# A nanobody against holo-[acyl-carrier-protein] synthase

A phenylalanine sits on one helix of this site, its greasy ring followed in the next turns by a glutamate and a pair of lysines. That mix of nonpolar and charged surface belongs to holo-[acyl-carrier-protein] synthase from a Marinimicrobia bacterium, and our binder is a 124-residue nanobody.

Target sequence: MTSNFFIGTDIVQVERIQLLLDKQKDQFINRIFTINESSYCLSKANPAIHFAGRFAAKESIKKALYSANQIQSLEFNKIEILSMDNGAPYIKAIEGISFKELKISISHESNYAIAMAMVLL

Starting nanobody: QVQLQESGGGLVQAGESLRLSCAASGGTFSNLALGWFRQAPGKEREFVASIDVFGFPYYAMDFVKGRFTISRDNSKNTLYLQMNSLKPEDTAVYYCAADKYDPLKNFLGEFRYWGQGTQVTVSS

Residues are numbered sequentially along each chain, not by an antibody scheme. Every structure here is a model, and every effect on binding is computed from such models rather than measured.

At the start, the nanobody's CDR2 loop meets target Lys62 through Asp52 and Phe54. In CDR3, Tyr101 hydrogen-bonds to target Glu59, while Leu104 rests against target Arg16, Ile17 and Phe55. Each mutant is compared with the parent sequence, the best design up to that point.

## Around target Arg31

Y59W is predicted to strengthen binding. In CDR2, Tyr59 only grazes target Gln27 and Arg31, whereas Trp59 makes a backbone hydrogen bond to Arg31. Binder Phe56 also gains contact with target Gln72. Since the new bond involves backbone, the larger ring may help by changing how the loop settles. Trp59 joins the parent sequence.

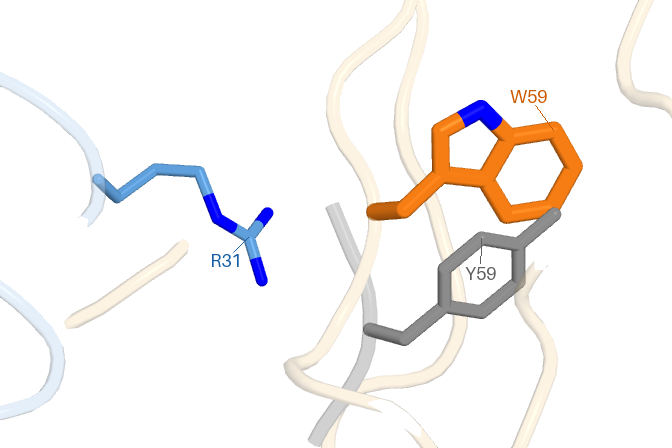
Y59W beside target Arg31, with the old side chain in gray, the new one in orange and target residues in blue. These views use one predicted model apiece and draw its polar contacts as dashes; the text follows the consensus of the predictions, so the two can differ.

Y58N/F107L is also predicted to be beneficial. In CDR2, Asn58 hydrogen-bonds to target Arg31, where Tyr58 reached Lys62. In CDR3, Phe107 lay against target Leu20, Phe28 and Arg31; Leu107 instead meets Ile32, Phe55 and Phe76, and its backbone hydrogen bond moves from Gln24 to Arg31. Leucine plausibly suits that nonpolar cluster, but the two effects cannot be separated. Both changes are kept.

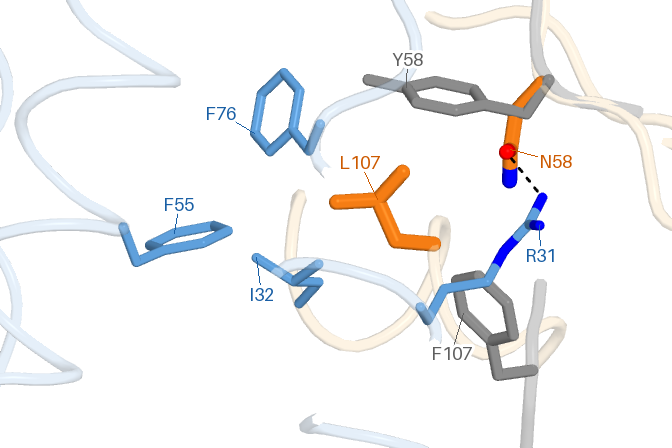
Y58N/F107L with target Arg31, Ile32, Phe55 and Phe76, the old binder laid onto the new pose.

## CDR2 and the surface near target Lys62

With F56K, predicted binding weakens. The CDR2 phenylalanine covered target Lys62, Leu65, Tyr66, Ile71 and Leu74. The nanobody now adopts a different pose, with Lys56 against target Arg31 and forming a salt bridge to Glu75. That charge pair apparently cannot repay the lost nonpolar contact, so Phe56 stays.

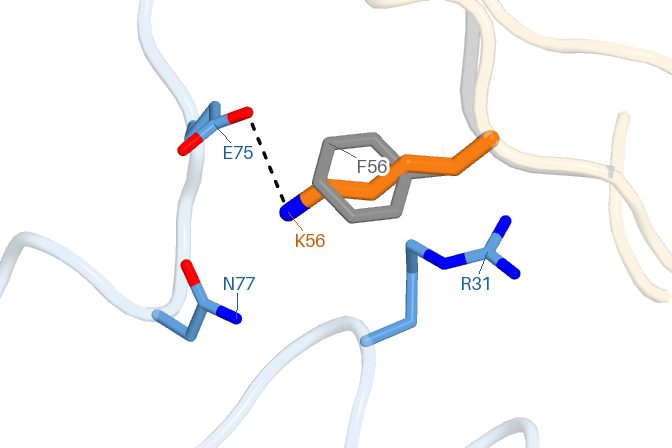
F56K with target Arg31, Glu75 and Asn77, the old binder laid onto the new pose.

F54Q/W59Y/L104H is predicted to be strongly deleterious. In the parent sequence, Phe54 touches target Lys63 and Tyr66, Trp59 bonds to Arg31, and Leu104 nestles among Arg16, Ile17, Leu20, Phe28 and Phe55. The mutant has no reliable docked model. Making two nonpolar contact residues polar is a likely cost, though no single change can be blamed.

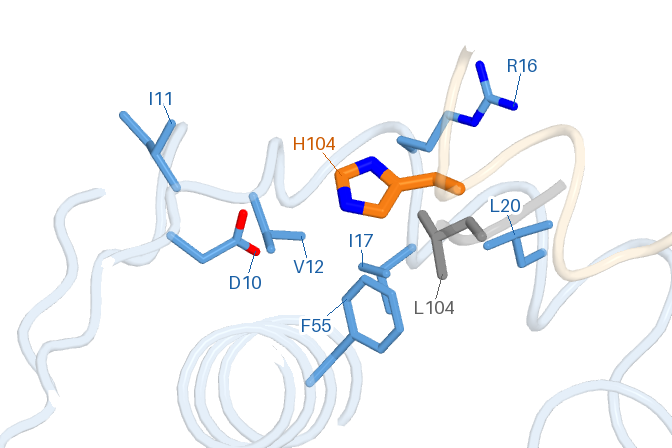
L104H with target residues including Arg16, Ile17, Leu20 and Phe55.

F54I/L107Q is predicted to weaken binding sharply, and again its placement is uncertain. Isoleucine lacks the flat ring that Phe54 lays against target Lys63 and Tyr66. Glutamine puts a polar amide where Leu107 met target Ile32, Phe55 and Phe76. Either could be responsible, and neither is kept.

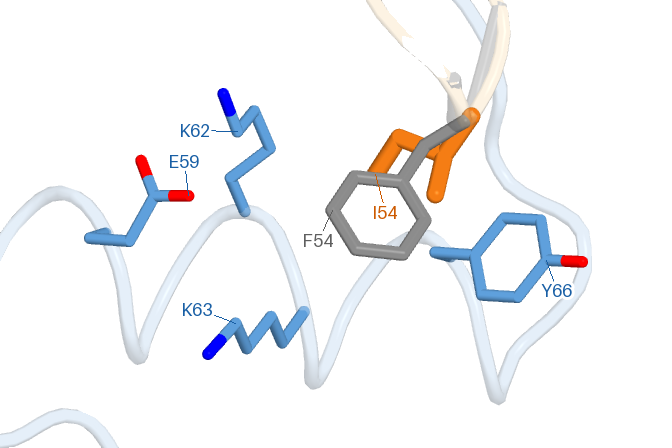
F54I laid onto the earlier design's pose, with target Glu59, Lys62, Lys63 and Tyr66.

For F54Y/F56W/D102E, the prediction is stronger binding. The pose shifts, and Tyr54 keeps target Tyr66 while trading Lys63 for Lys62. Trp56 retains target Lys62, Leu65 and Leu74, gives up Tyr66 and Ile71, and adds Ser73, Phe76, Ile79 and Ile97. In CDR3, Glu102 loses the salt bridge Asp102 made with target Arg16, while Leu107 picks up Leu20, Phe28 and a backbone bond to Gln24. The broad tryptophan ring is an appealing explanation, but it is not tested alone. All three changes carry forward.

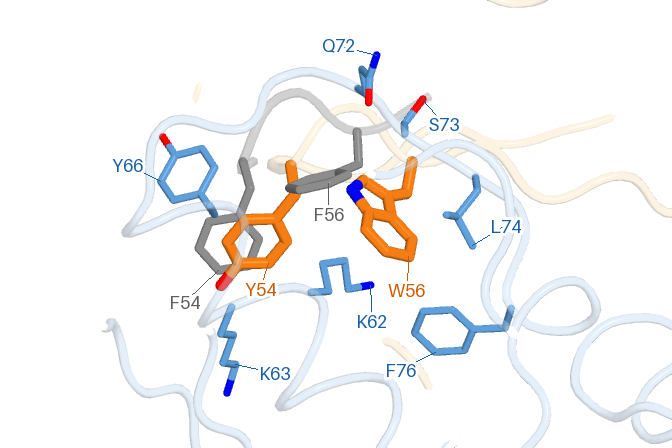
F54Y and F56W with target residues including Lys62, Tyr66, Leu74 and Phe76.

## CDR3 against the target helices

Y101R/L104V is predicted to be deleterious. Tyr101 hydrogen-bonded to both target Glu59 and Lys62. Arg101 forms a salt bridge with the glutamate, but brings positive charge close to Lys62 and Lys63. The shorter Val104 keeps target Arg16, Ile17 and Phe55 and loses Leu20. Repulsion and a looser fit may both contribute, and the parent sequence stands.

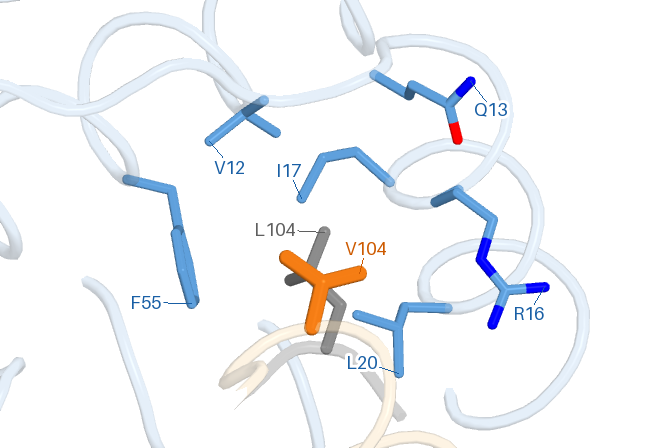
L104V with target residues including Arg16, Ile17, Leu20 and Phe55.

Y101F, which removes just a hydroxyl, is predicted to weaken binding. Both hydrogen bonds to target Glu59 and Lys62 vanish, and the ring finds no lasting partner. The pose shifts, and binder Asp52 loses its salt bridge to Lys62. A hydroxyl can both donate and accept hydrogen bonds, which probably suits it to this oppositely charged pair. Tyr101 remains.

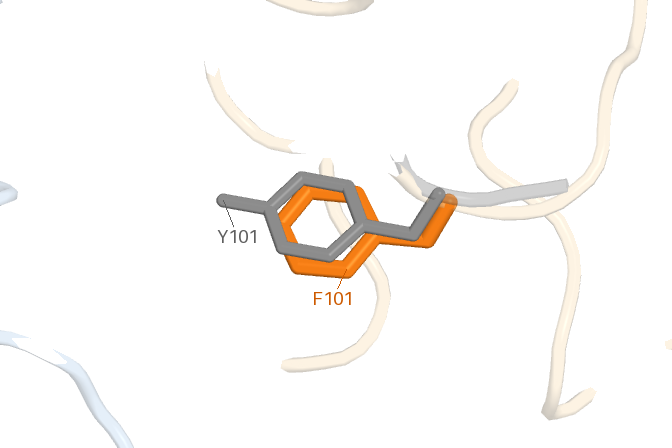
Y101F, with the old binder laid onto the new pose.

L104W brings a large predicted loss of binding. Leucine fitted among target Arg16, Ile17, Leu20 and Phe55, but with tryptophan no dependable pose emerges. Both side chains are hydrophobic, so the likely problem is too much bulk for this hollow. Leu104 is retained.

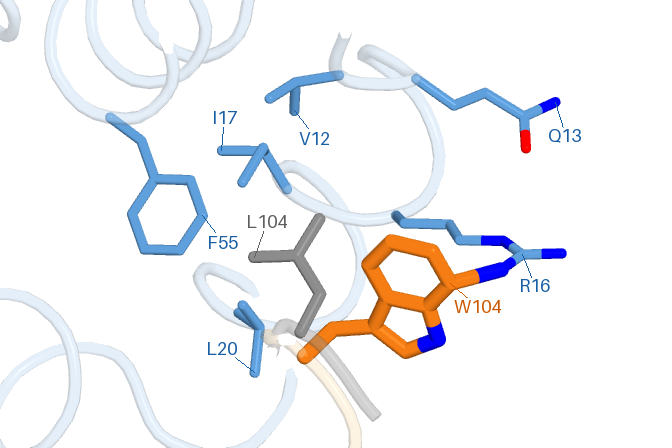
L104W with target residues including Arg16, Ile17, Leu20 and Phe55.

## The CDR2 loop from 53 to 57

Y54S is predicted to weaken binding greatly. Tyrosine lay against target Lys62 and Tyr66, whereas serine holds no steady contact. As the pose shifts, binder Asp52 and Trp56 both leave target Lys62 for Arg31. Serine still offers a hydroxyl, so the ring appears to be what holds this loop in place. Tyr54 stays.

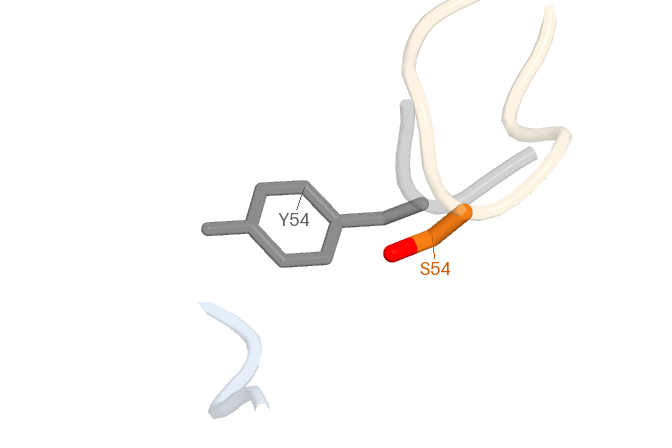
Y54S, with the old binder laid onto the new pose.

V53P is predicted to be beneficial. Neither valine nor proline makes persistent contact with the target, and the one gain elsewhere is binder Tyr101 resting against target Glu59. The contacts do little to explain this result, though proline may stiffen CDR2 in a useful shape. Pro53 enters the parent sequence.

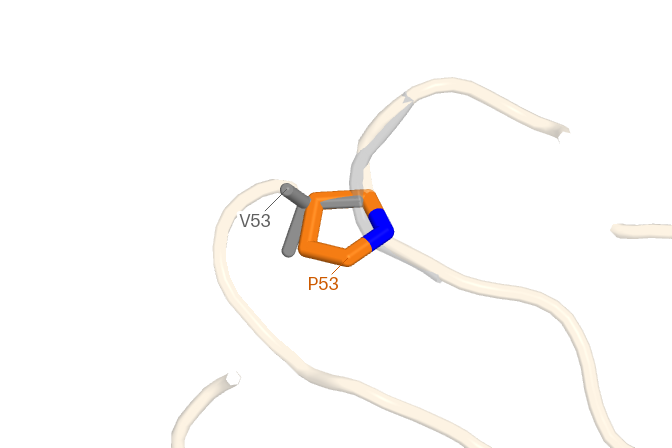
V53P in the nanobody's CDR2 loop.

Predicted binding falls steeply with W56Y/P57Q/L104Q. Tyr56 keeps target Lys62, Leu74 and Phe76 but gives up Leu65, Ser73 and Ile79. Pro57 only brushed the target, and Gln57 makes no stable contact. In CDR3, Gln104 touches target Val12 and Arg16, abandoning Ile17, Leu20 and Phe55. Both loops lose nonpolar contact, which probably outweighs a new salt bridge from binder Glu110 to target Arg16. The mutant is dropped.

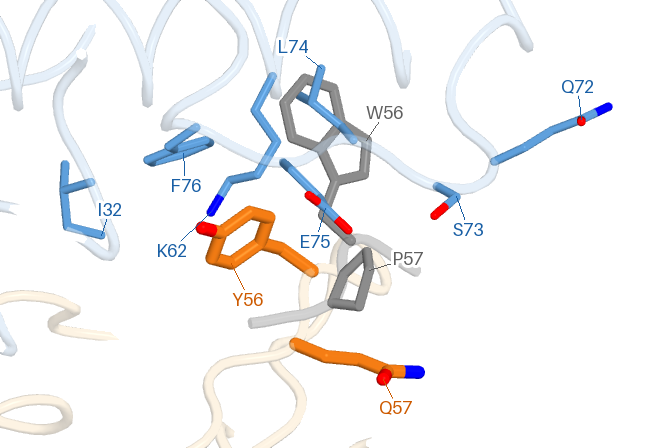
W56Y and P57Q with target residues including Lys62, Ser73, Leu74 and Phe76.

## Both loops and the nonpolar patch at target Phe55

D52A/N58Y/L107G is predicted to be highly deleterious. Ala52 cannot make the salt bridge to target Lys62, while Tyr58 preserves the hydrogen bond to Arg31 and also leans against it. Gly107 keeps the backbone bond to target Gln24 but has no side chain to reach Leu20, Phe28, Ile32 and Phe55. The pose shifts. The losses at 52 and 107 are both plausible causes, and none of the changes is kept.

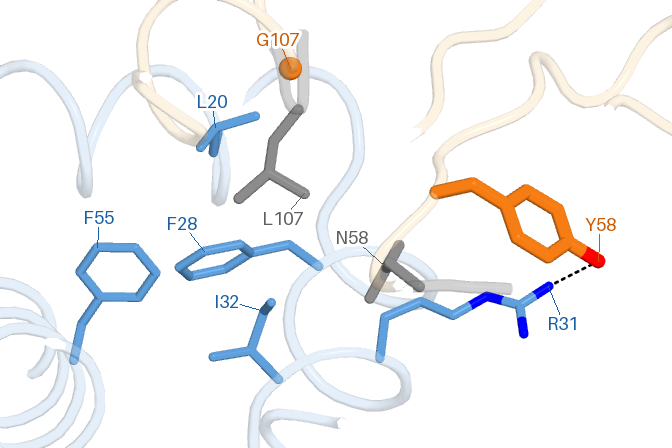
L107G and N58Y with target Leu20, Phe28, Arg31, Ile32 and Phe55.

On its own, L107P is predicted to weaken binding. Proline loses leucine's contacts with target Leu20, Phe28, Ile32 and Phe55, and the backbone hydrogen bond moves from Gln24 to Arg31. Binder Glu102 gains a salt bridge to target Arg16, but this seems a poor substitute for filling the nonpolar patch. Leu107 remains.

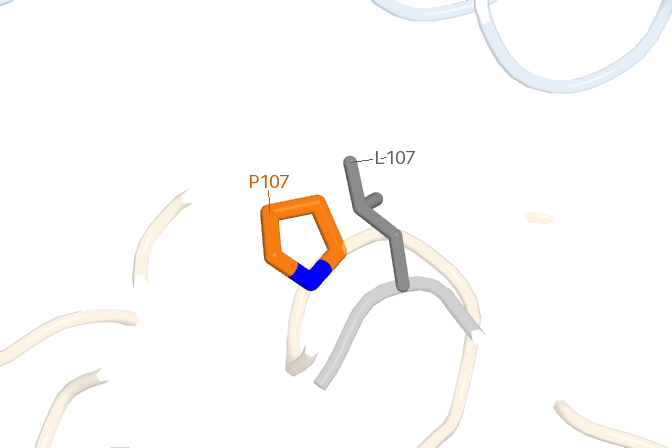
L107P, with the old binder laid onto the new pose.

For D52P/P57F/L104E, the prediction is much weaker binding. Pro52 forfeits the salt bridge to target Lys62. Phe57 reaches target Phe76, but neighboring Trp56 lets go of Leu65 and Leu74. Glu104 still touches target Arg16 and Phe55 while losing Ile17 and Leu20, and a carboxylate is probably ill suited to such greasy surroundings. The blame cannot be divided, and the parent sequence is unchanged.

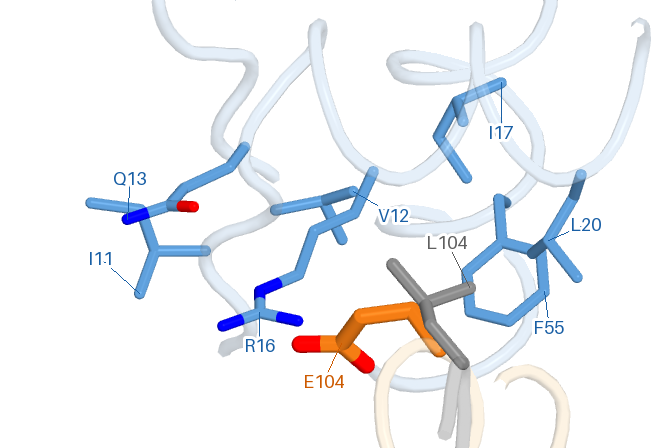
L104E with target residues including Arg16, Ile17, Leu20 and Phe55.

Y54R/W59F/L104I is predicted to weaken binding severely, with no trustworthy pose to inspect. Arginine would put positive charge where Tyr54 met target Lys62, Lys63 and Tyr66. Phenylalanine shrinks the ring at 59, which by now rests on target Glu75, and isoleucine branches differently from Leu104. Repulsion is a reasonable suspect, but these changes are not separated, and none is kept.

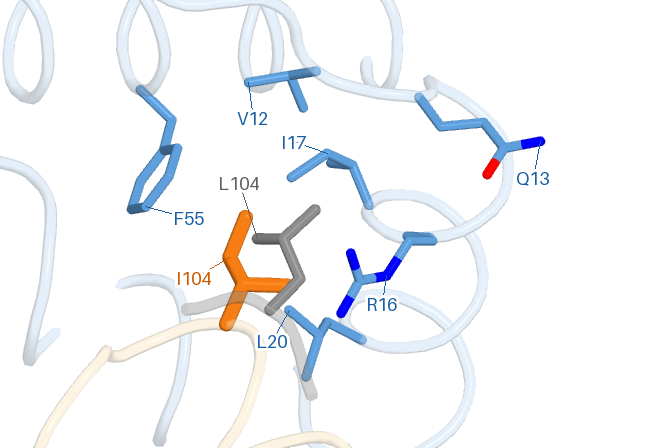
L104I with target residues including Arg16, Ile17, Leu20 and Phe55.

## The whole interface

The best design is V53P/F54Y/F56W/Y58N/Y59W/D102E/F107L. It is predicted to bind far more strongly than the start, and its interface is modelled with confidence.

Final nanobody: QVQLQESGGGLVQAGESLRLSCAASGGTFSNLALGWFRQAPGKEREFVASIDPYGWPNWAMDFVKGRFTISRDNSKNTLYLQMNSLKPEDTAVYYCAADKYEPLKNLLGEFRYWGQGTQVTVSS

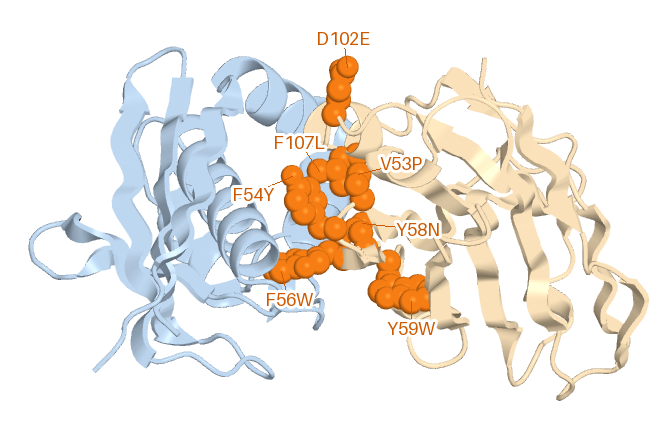
The final complex, with the target in pale blue, the binder in pale orange and side chains that differ from the start as orange spheres.

The predictions favor two nonpolar anchors. In CDR2, they call for an aromatic ring at 54 against target Lys62, Lys63 and Tyr66, and a large one at 56 spanning Leu65, Leu74, Phe76 and Ile79. In CDR3, they favor leucines at 104 and 107, covering target Ile17, Leu20, Phe28, Ile32 and Phe55. Every mutant that replaces Leu104 fares worse, although only tryptophan is tested alone.

Around these anchors, the favored design pairs Asp52 with target Lys62, Asn58 with Arg31, and the Tyr101 hydroxyl with Glu59 and Lys62. Trp59 and Pro53 each bring a predicted gain of their own.

The predictions argue against extra bulk at 104, against losing the ring at 54 or the hydroxyl at 101, and against small or polar replacements for the anchors. Positive charge near the target's lysine pair also looks unfavorable, and in these models a new salt bridge does not make up for lost nonpolar contact.